The target is an ACT domain-containing protein from Tumebacillus: MTHALFICCSNPVQILGPVAMSLTQEGLSMDAMTISQREELAELHLSVTGDEDAVERFRKQLQDVRGVQLATNLSTDEQGWFISSQINEVYA

The starting binder is a nanobody: QVQLQESGGGLVQAGGSLRLSCVASGRISDSTTMVWFRQAPGKERKFVAAIRGGDTGYAESVKGRFTISRDNAKNTVHLQMNSLKPEDTAVYYCHSPDGRRMVSYWGKGTQVTVSS

Computed backbone of the complex, before any changes:
């Protein structure tokens, strides 16, 4: 089952090691990752496939990593934002 | 592209209250994650509060004083800020991550200034 995870942190390089370690420990596959840096905040979007309980343990482990401000599961049921023109699923 | 617009900032004395609003150009639902961040002068941008469905989360520095809420019918998220302190002085940003598109949307921010 695929899960969308969102992580905010101050320095993404510092958390990449912990991310990789926790994925390995929990037996999760990472399908995709994007990293965006906006001034002094980095945003990581992860697409992860695996057992739901393992994903929740992974999320909690990341929340405890120094420099991580937020680690949250966005749910696989999210369709993204609806644009005012009602063009769903269209990226900006 | 989703646009987020904050309002409700201003100057307030310590101990006072403000209510921030964030209006989205897209539809907000229970599955939409909405987040408030703030950035004090010379500091990094910091998480304040988040809401998704009925679940809320707060930074320790604001627990018990700030309340995040959502009005899906008006595509609006609010941050009720009570018992304000000078250290709450910052630009407050509305934010929403889009897990499907793997991007985030940010507002332009609203200034909150708390005087002693």

The site is a stretch of target strands and the loops beside them. The binder's CDR3 loop lies across target Phe6, Glu43 and His45, its framework meets target Leu41 and Leu70, and its CDR1 gathers around target Trp81. Numbering runs sequentially along each chain, without an antibody scheme. Every structure and change in binding here is computed, not measured. Each mutant is built from, and compared with, the best design so far: the template.

How would binding shift if the binder took on p.Ser31Lys and p.Pro97Val? It would likely weaken, so the template stays. Ser31 in CDR1 has no steady partner, while Pro97 in CDR3 rests against target Phe6 and Leu74. The mutant cannot be placed reliably on the target. Valine is also nonpolar but lacks proline's backbone-stiffening ring, which may matter, though either replacement could be responsible.

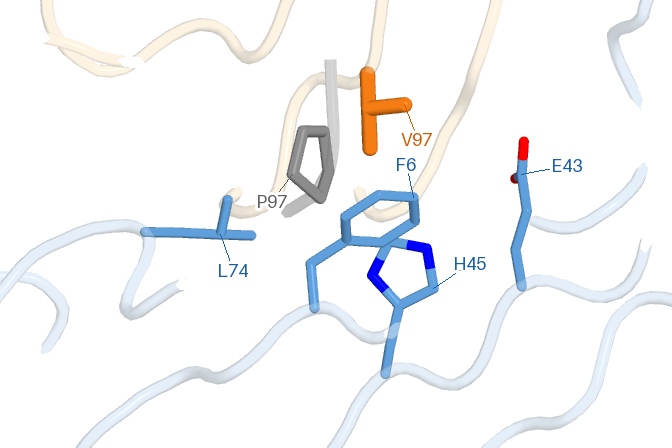
The p.Pro97Val replacement near target Phe6 and Leu74, with the old side chain gray, the new one orange and target residues blue. Only one of the repeated predictions is pictured each time, with dashes for its possible hydrogen bonds; some don't hold up in repeat predictions, and the text doesn't count them.

Is binding gained or reduced with p.His95Ile? Gained, by prediction, and this mutant becomes the template. His95 in CDR3 touches target Phe6 and hydrogen-bonds to target Glu43. Ile95 makes no steady contact, and the binder shifts position. Lost contacts do not explain a gain; perhaps isoleucine, which favors strands, better supports the base of the loop.

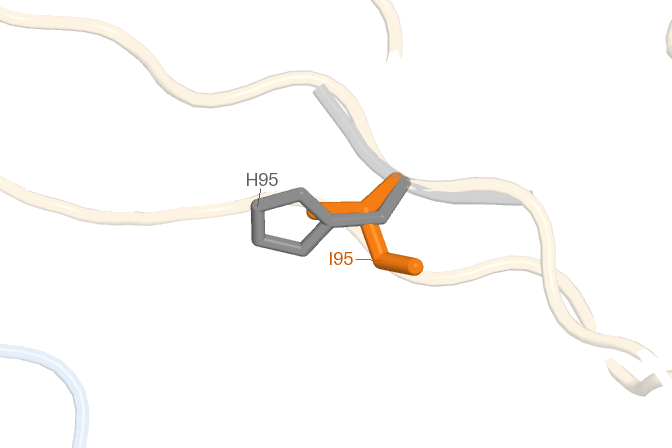
The p.His95Ile replacement, with the old binder laid onto the new pose and no target residue close enough to draw.

Briefly: p.Asp55Trp with p.Ser104Arg, and binding? The pair is predicted to impair it badly and is dropped. Asp55 in CDR2 only grazes target Trp81 and Phe82, but Ser104 in CDR3 hydrogen-bonds to target Glu43 and His45. No dependable binding arrangement emerges. Arginine might complement a glutamate, yet it may be too long for a spot that serine already reaches.

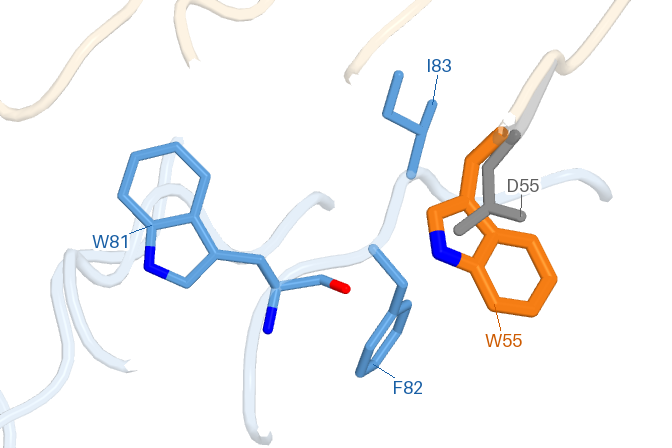
The p.Asp55Trp replacement, laid onto the template's pose, near target Trp81 and Phe82.

Do p.Ser31His and p.Arg52His compromise binding? No, predicted binding is about the same, and the template stands. His31 reaches target Glu78, Gln79 and Gly80, where serine had no steady partner. In CDR2, position 52 trades target Trp81 for Leu74. The binder moves, and its Glu44 loses a hydrogen bond to target Ser10, so gains and losses may cancel.

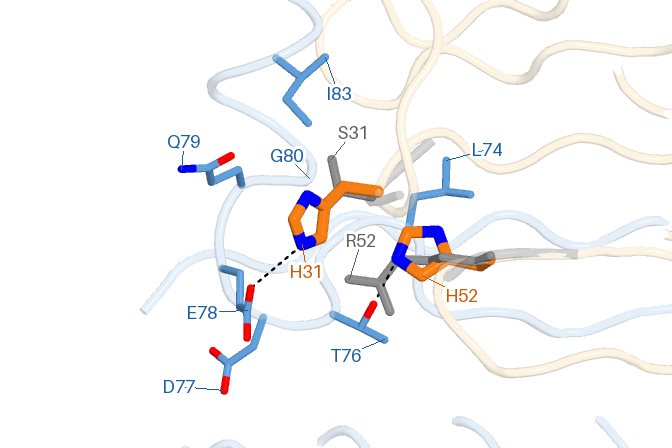
The p.Arg52His and p.Ser31His replacements near target Leu74, Glu78, Gln79 and Gly80, with the old binder laid onto the new pose.

What would p.Asp55Glu and p.Asp98Leu do to binding? It would likely weaken sharply, so neither is kept. Asp55 skims target Trp81 and Phe82, and Asp98 in CDR3 skims target His45. The mutant finds no convincing placement. Such faint contacts do not account for so large a loss, although aspartates can help shape loops.

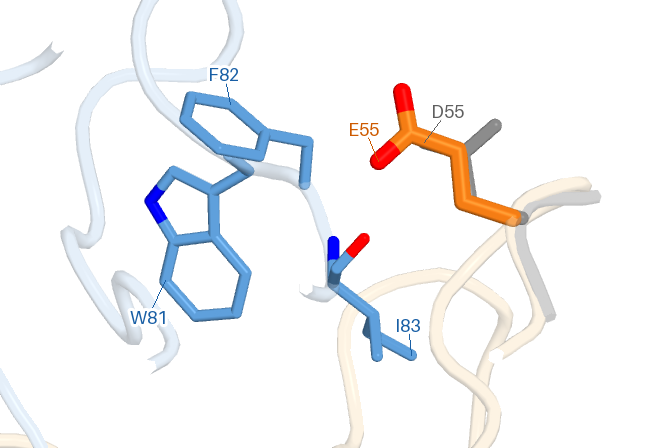
The p.Asp55Glu replacement, laid onto the template's pose, near target Trp81 and Phe82.

Is binding gained or reduced with p.Arg52Thr and p.Pro97Arg? Greatly reduced in the model, and both are discarded. Arg52 lies against target Trp81, and Pro97 against target Phe6 and Leu74; the mutant's position is uncertain. Putting a long, charged chain beside those nonpolar residues is a plausible cost, but it cannot be separated from the shortening at 52.

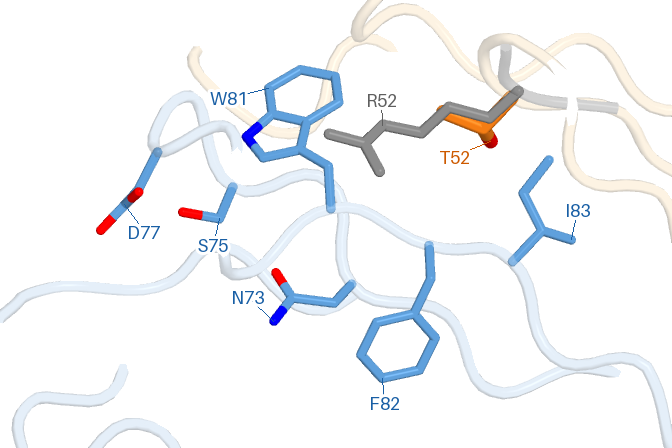
The p.Arg52Thr replacement, laid onto the template's pose, near target Asn73, Trp81 and Phe82.

Briefly: p.Arg52Leu with p.Tyr58Leu, and binding? Little effect is predicted, and the template is unchanged. Leu52 gives up target Trp81 and only brushes Thr72, Asn73 and Leu74. Leu58, also in CDR2, loses tyrosine's faint touch on target Ile87. As the binder shifts, its Glu44 leaves target Ser10 and its Arg45 leaves target Leu41, apparently at little net cost.

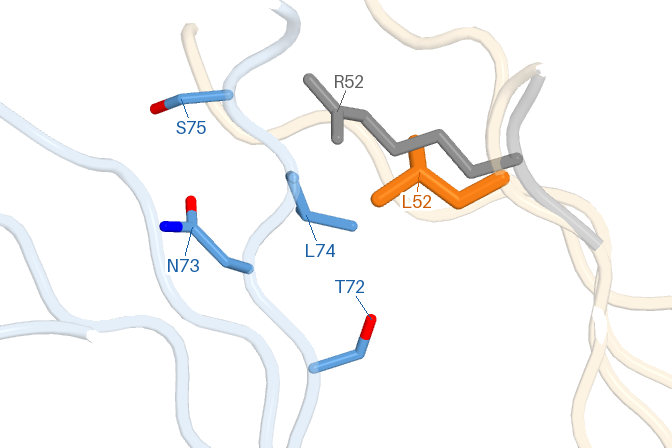
The p.Arg52Leu replacement near target Thr72, Asn73 and Leu74, with the old binder laid onto the new pose.

Do p.Asp98Glu and p.Ser104Asn compromise binding? Yes, severely, according to the prediction, so both are left behind. Asp98 is marginal to target His45, whereas Ser104 bonds to target Glu43 and His45. The model cannot settle on a complex. Both replacements look conservative, but asparagine holds its polar atoms farther out than serine and may miss the geometry.

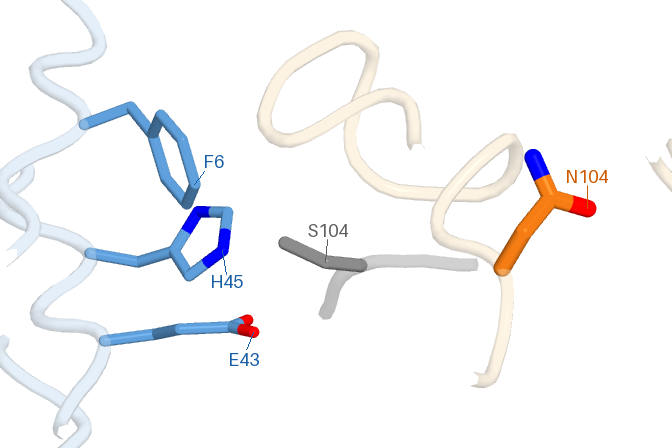
The p.Ser104Asn replacement, laid onto the template's pose, near target Phe6, Glu43 and His45.

How would binding shift with p.Ser31Asp and p.Ser104His? It would probably fall steeply, and the template stays. Ser31 has no steady contact to lose, which points suspicion at Ser104 and its bonds to target Glu43 and His45. The mutant has no trustworthy placement. Histidine can hydrogen-bond, but its ring may not fit there.

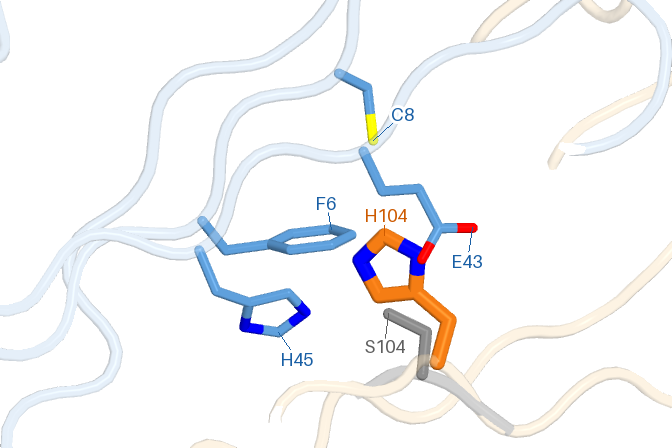
The p.Ser104His replacement, laid onto the template's pose, near target Phe6, Glu43 and His45.

Is binding gained or reduced with p.Arg52Lys and p.Tyr58Leu? Gained, as modelled, and both enter the template. In a shifted pose, Lys52 exchanges arginine's contact with target Trp81 for hydrogen bonds to target Thr76 and the backbone of Asn73. Leu58 loses the light touch on target Ile87, and binder Glu44 again lets go of target Ser10.

The earlier Leu52 mutant also carried Leu58 and merely matched the same template, so the difference lies with lysine. Its flexible chain and amino tip probably reach oxygen atoms that leucine cannot bond to.

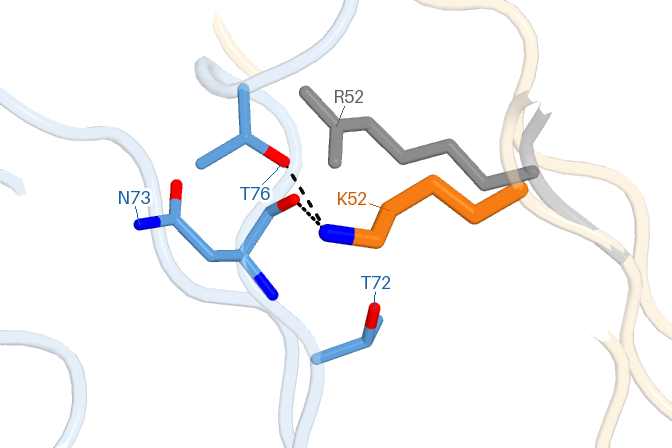
The p.Arg52Lys replacement near target Thr72, Asn73 and Thr76, with the old binder laid onto the new pose.

Briefly: p.Asp30Ser, p.Ser31Arg, p.Thr32Asp and p.Leu58Ile, and binding? They are predicted to improve it, and all are carried forward. The binder repositions, with positions 30 and 58 lacking steady contacts before and after. Arg31 loses serine's slight touch on target Leu74. Thr32's hydrogen bond to target Asp77 gives way to an aspartate near that like charge, normally a penalty. These contacts leave the gain unexplained.

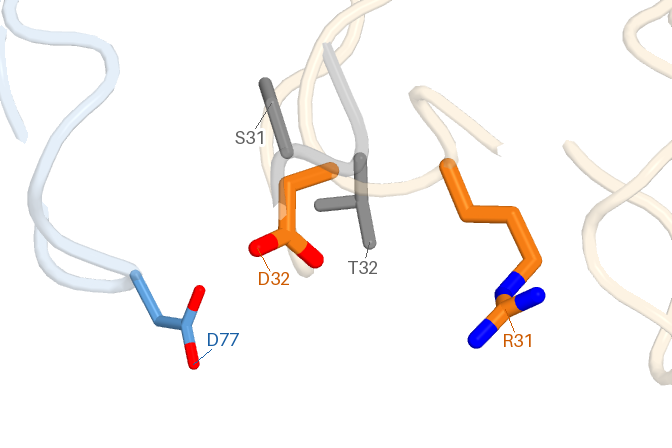
The p.Thr32Asp and p.Ser31Arg replacements with target Asp77, the old binder laid onto the new pose.

Do p.Ala50Leu and p.Thr56Ser compromise binding? No, they are predicted to strengthen it, and both join the template. In CDR2, Ala50 scarcely reaches target Leu70, while Leu50 nestles against Leu70 and Tyr91. Position 56 moves from the edge of target Trp81 to the edge of Gln86 through Glu89.

In the new pose, binder Ile58 pairs its backbone with target Glu89 and Tyr91, while binder Arg45 and Phe47 stop pressing against target Leu41 and Gln69, respectively. Leucine plausibly fills a nonpolar gap, though the two replacements are not tested apart.

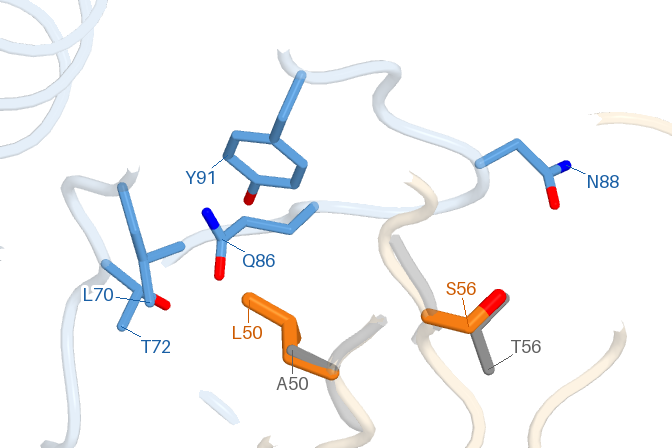
The p.Thr56Ser and p.Ala50Leu replacements near target Leu70, Asn88 and Tyr91, with the old binder laid onto the new pose.

What would p.Leu50Ala, p.Ser56Ile, p.Ile58Tyr and p.Met102Phe do to binding? It would likely weaken greatly, so none is kept. The binder shifts, and Ala50 loses target Tyr91 and nearly loses Leu70. Ile56 and Tyr58 have no steady partners, ending the backbone pairing with target Glu89 and Tyr91.

In CDR3, Phe102 still meets target Ala32, Thr34 and His45, but loses Met33, Leu46 and the backbone hydrogen bond to Thr34. A rigid ring may follow this surface less well than methionine, although blame cannot be assigned to any one replacement.

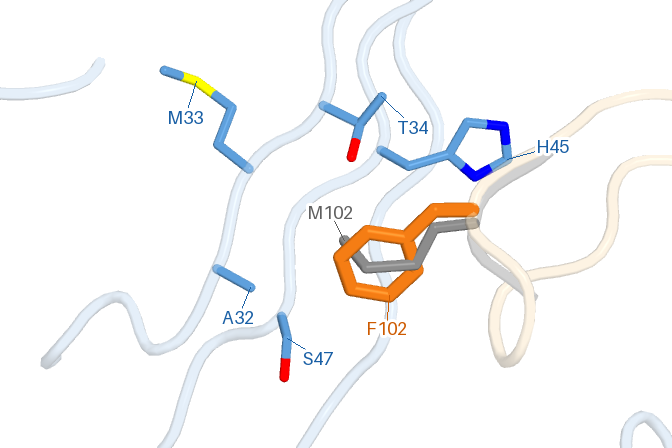
The p.Met102Phe replacement near target Ala32, Met33, Thr34 and His45, with the old binder laid onto the new pose.

Is binding gained or reduced with p.Thr33Leu and p.Asp55Ser? Reduced, by prediction, and the template holds. Leu33 in CDR1 keeps target Leu74 and adds Thr72, while Ser55 loses aspartate's contact with target Ile87. As the pose changes, binder Lys52 gives up the target's Asn73 backbone for contact with Leu74, a bond to the Thr76 backbone and a salt bridge with Asp77. The new contacts apparently do not repay the lost ones.

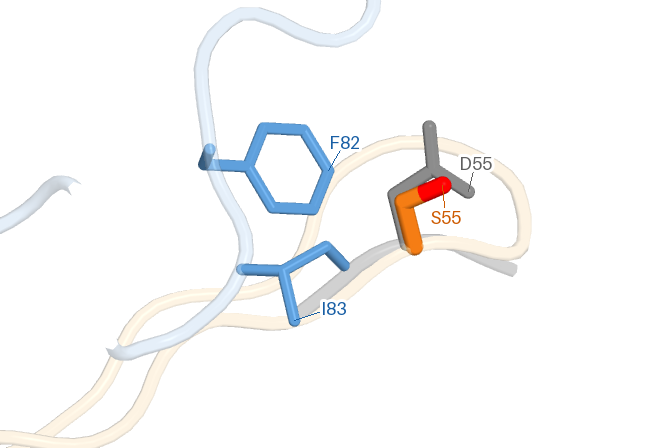
The p.Asp55Ser replacement near target Phe82 and Ile83, with the old binder laid onto the new pose.

Briefly: p.Ser56Tyr and binding? No real effect is predicted, so serine stays. Ser56 only skirts target Gln86 through Glu89, whereas Tyr56 leans on Asn88 and forms backbone hydrogen bonds with Asn88 and Glu89. Binder Arg45 also gains target Arg38, and binder Ile58 gains target Val90. Why these additions bring no benefit is unclear.

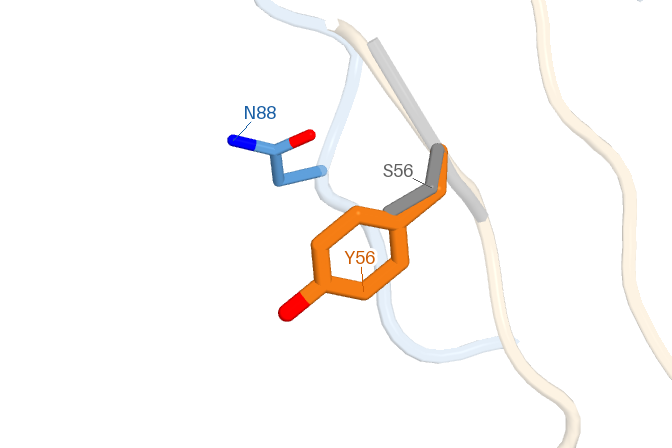
The p.Ser56Tyr replacement beside target Asn88.

Do p.Leu50Val, p.Asp55Asn, p.Val103Thr and p.Ser104Phe compromise binding? Yes, the predicted loss is large, and all are dropped. In the template, Leu50 meets target Leu70 and Tyr91, Asp55 meets target Ile87, and Val103 in CDR3 makes a backbone hydrogen bond to target His45. Ser104 now touches target Phe6 and has a backbone bond to Arg38, besides bonding to Glu43 and His45. The mutant cannot be positioned with confidence. Phenylalanine adds bulk and removes the hydroxyl, making it one suspect among several.

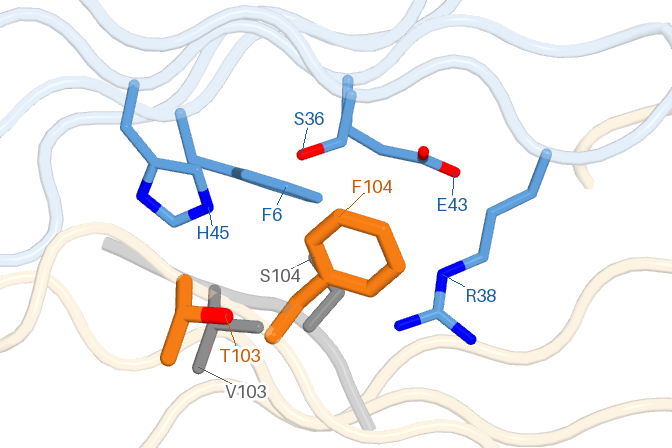
The p.Ser104Phe and p.Val103Thr replacements near target Phe6, Arg38, Glu43 and His45.

How would binding shift with p.Ile58Thr and p.Ser104Asp? It would probably weaken drastically, and the template stays. No reliable complex appears. Threonine could in principle keep Ile58's backbone pairing with target Glu89 and Tyr91. Aspartate, however, would put a negative charge where Ser104 bonds to target Glu43, a likely source of repulsion.

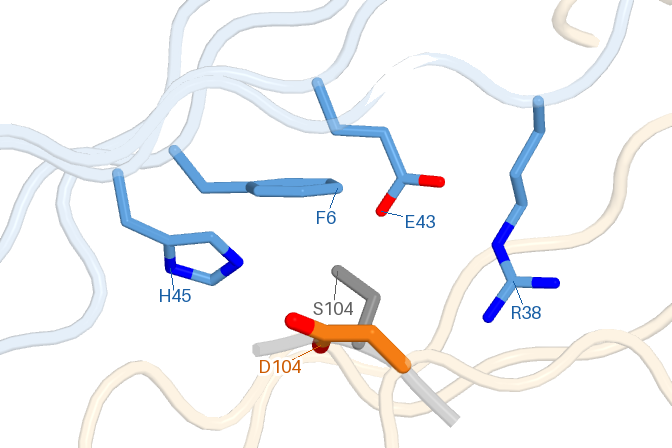
The p.Ser104Asp replacement, laid onto the template's pose, near target Arg38, Glu43 and His45.

Is binding gained or reduced with p.Pro97Ile and p.Ser104Ala? Heavily reduced in the prediction, so neither is adopted. Pro97 sits against target Phe6 and Leu74, Ser104 bonds to target Glu43 and His45, and the mutant's placement is again unresolved. Alanine is too small to crowd the site, so the missing hydroxyl may matter, as may the loss of proline's rigidity.

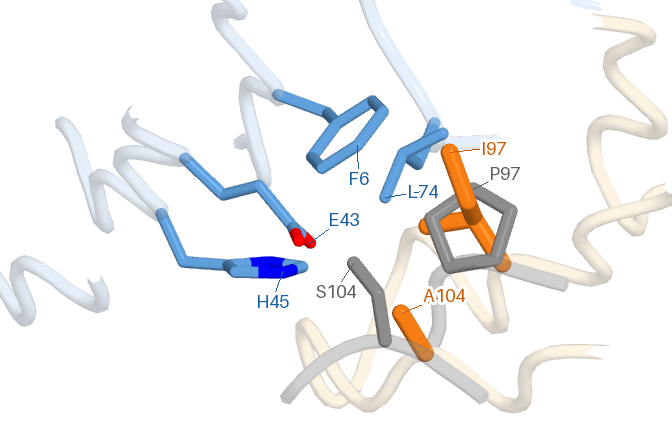
The p.Pro97Ile and p.Ser104Ala replacements, laid onto the template's pose, near target Phe6, Glu43, His45 and Leu74.

The best design overall carries p.Asp30Ser, p.Ser31Arg, p.Thr32Asp, p.Ala50Leu, p.Arg52Lys, p.Thr56Ser, p.Tyr58Ile and p.His95Ile. It is predicted to bind far better than the start, with a confidently modelled interface.

Its sequence is: QVQLQESGGGLVQAGGSLRLSCVASGRISSRDTMVWFRQAPGKERKFVALIKGGDSGIAESVKGRFTISRDNAKNTVHLQMNSLKPEDTAVYYCISPDGRRMVSYWGKGTQVTVSS

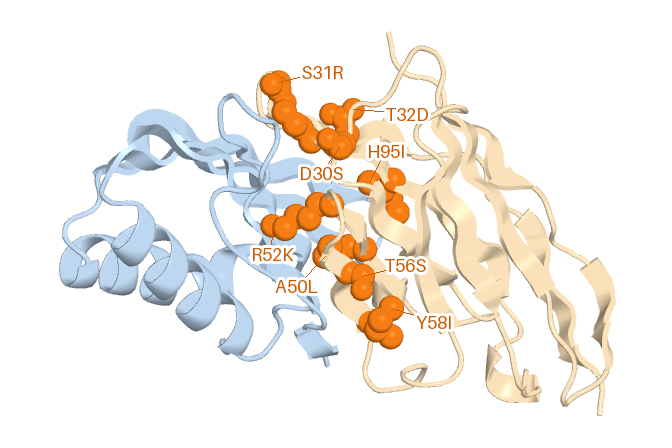
The whole final complex, with the target pale blue, the binder pale orange and side chains that differ from the start as orange spheres.

What does this target want? The predictions favor keeping the CDR3 core: rigid Pro97 against target Phe6 and Leu74, flexible Met102 across target Ala32 to Thr34, and Ser104's small hydroxyl at target Glu43 and His45, with framework Trp106 alongside. Every mutant replacing Pro97 or Ser104 fares worse, though always with other replacements present. At the loop's base, isoleucine is preferred to histidine at 95.

They also favor nonpolar cover for target Leu70 and Tyr91, supplied by binder Phe47 and Leu50, and a lysine at 52 that can bond to the target's Asn73 backbone. Binder Ile58 and Glu60 pair their backbones with the target's tail at Glu89 and Tyr91, and Asp55 rests on target Ile87. Target Trp81, so prominent at the start, is no longer a steady partner.

The predictions argue against altering 97 or 104, and more tentatively against shrinking 50, replacing 55 or putting a ring at 102. Nor do they reward contacts for their own sake: Tyr56 adds them without a computed gain, while Ile95 improves predicted binding with no steady contact of its own.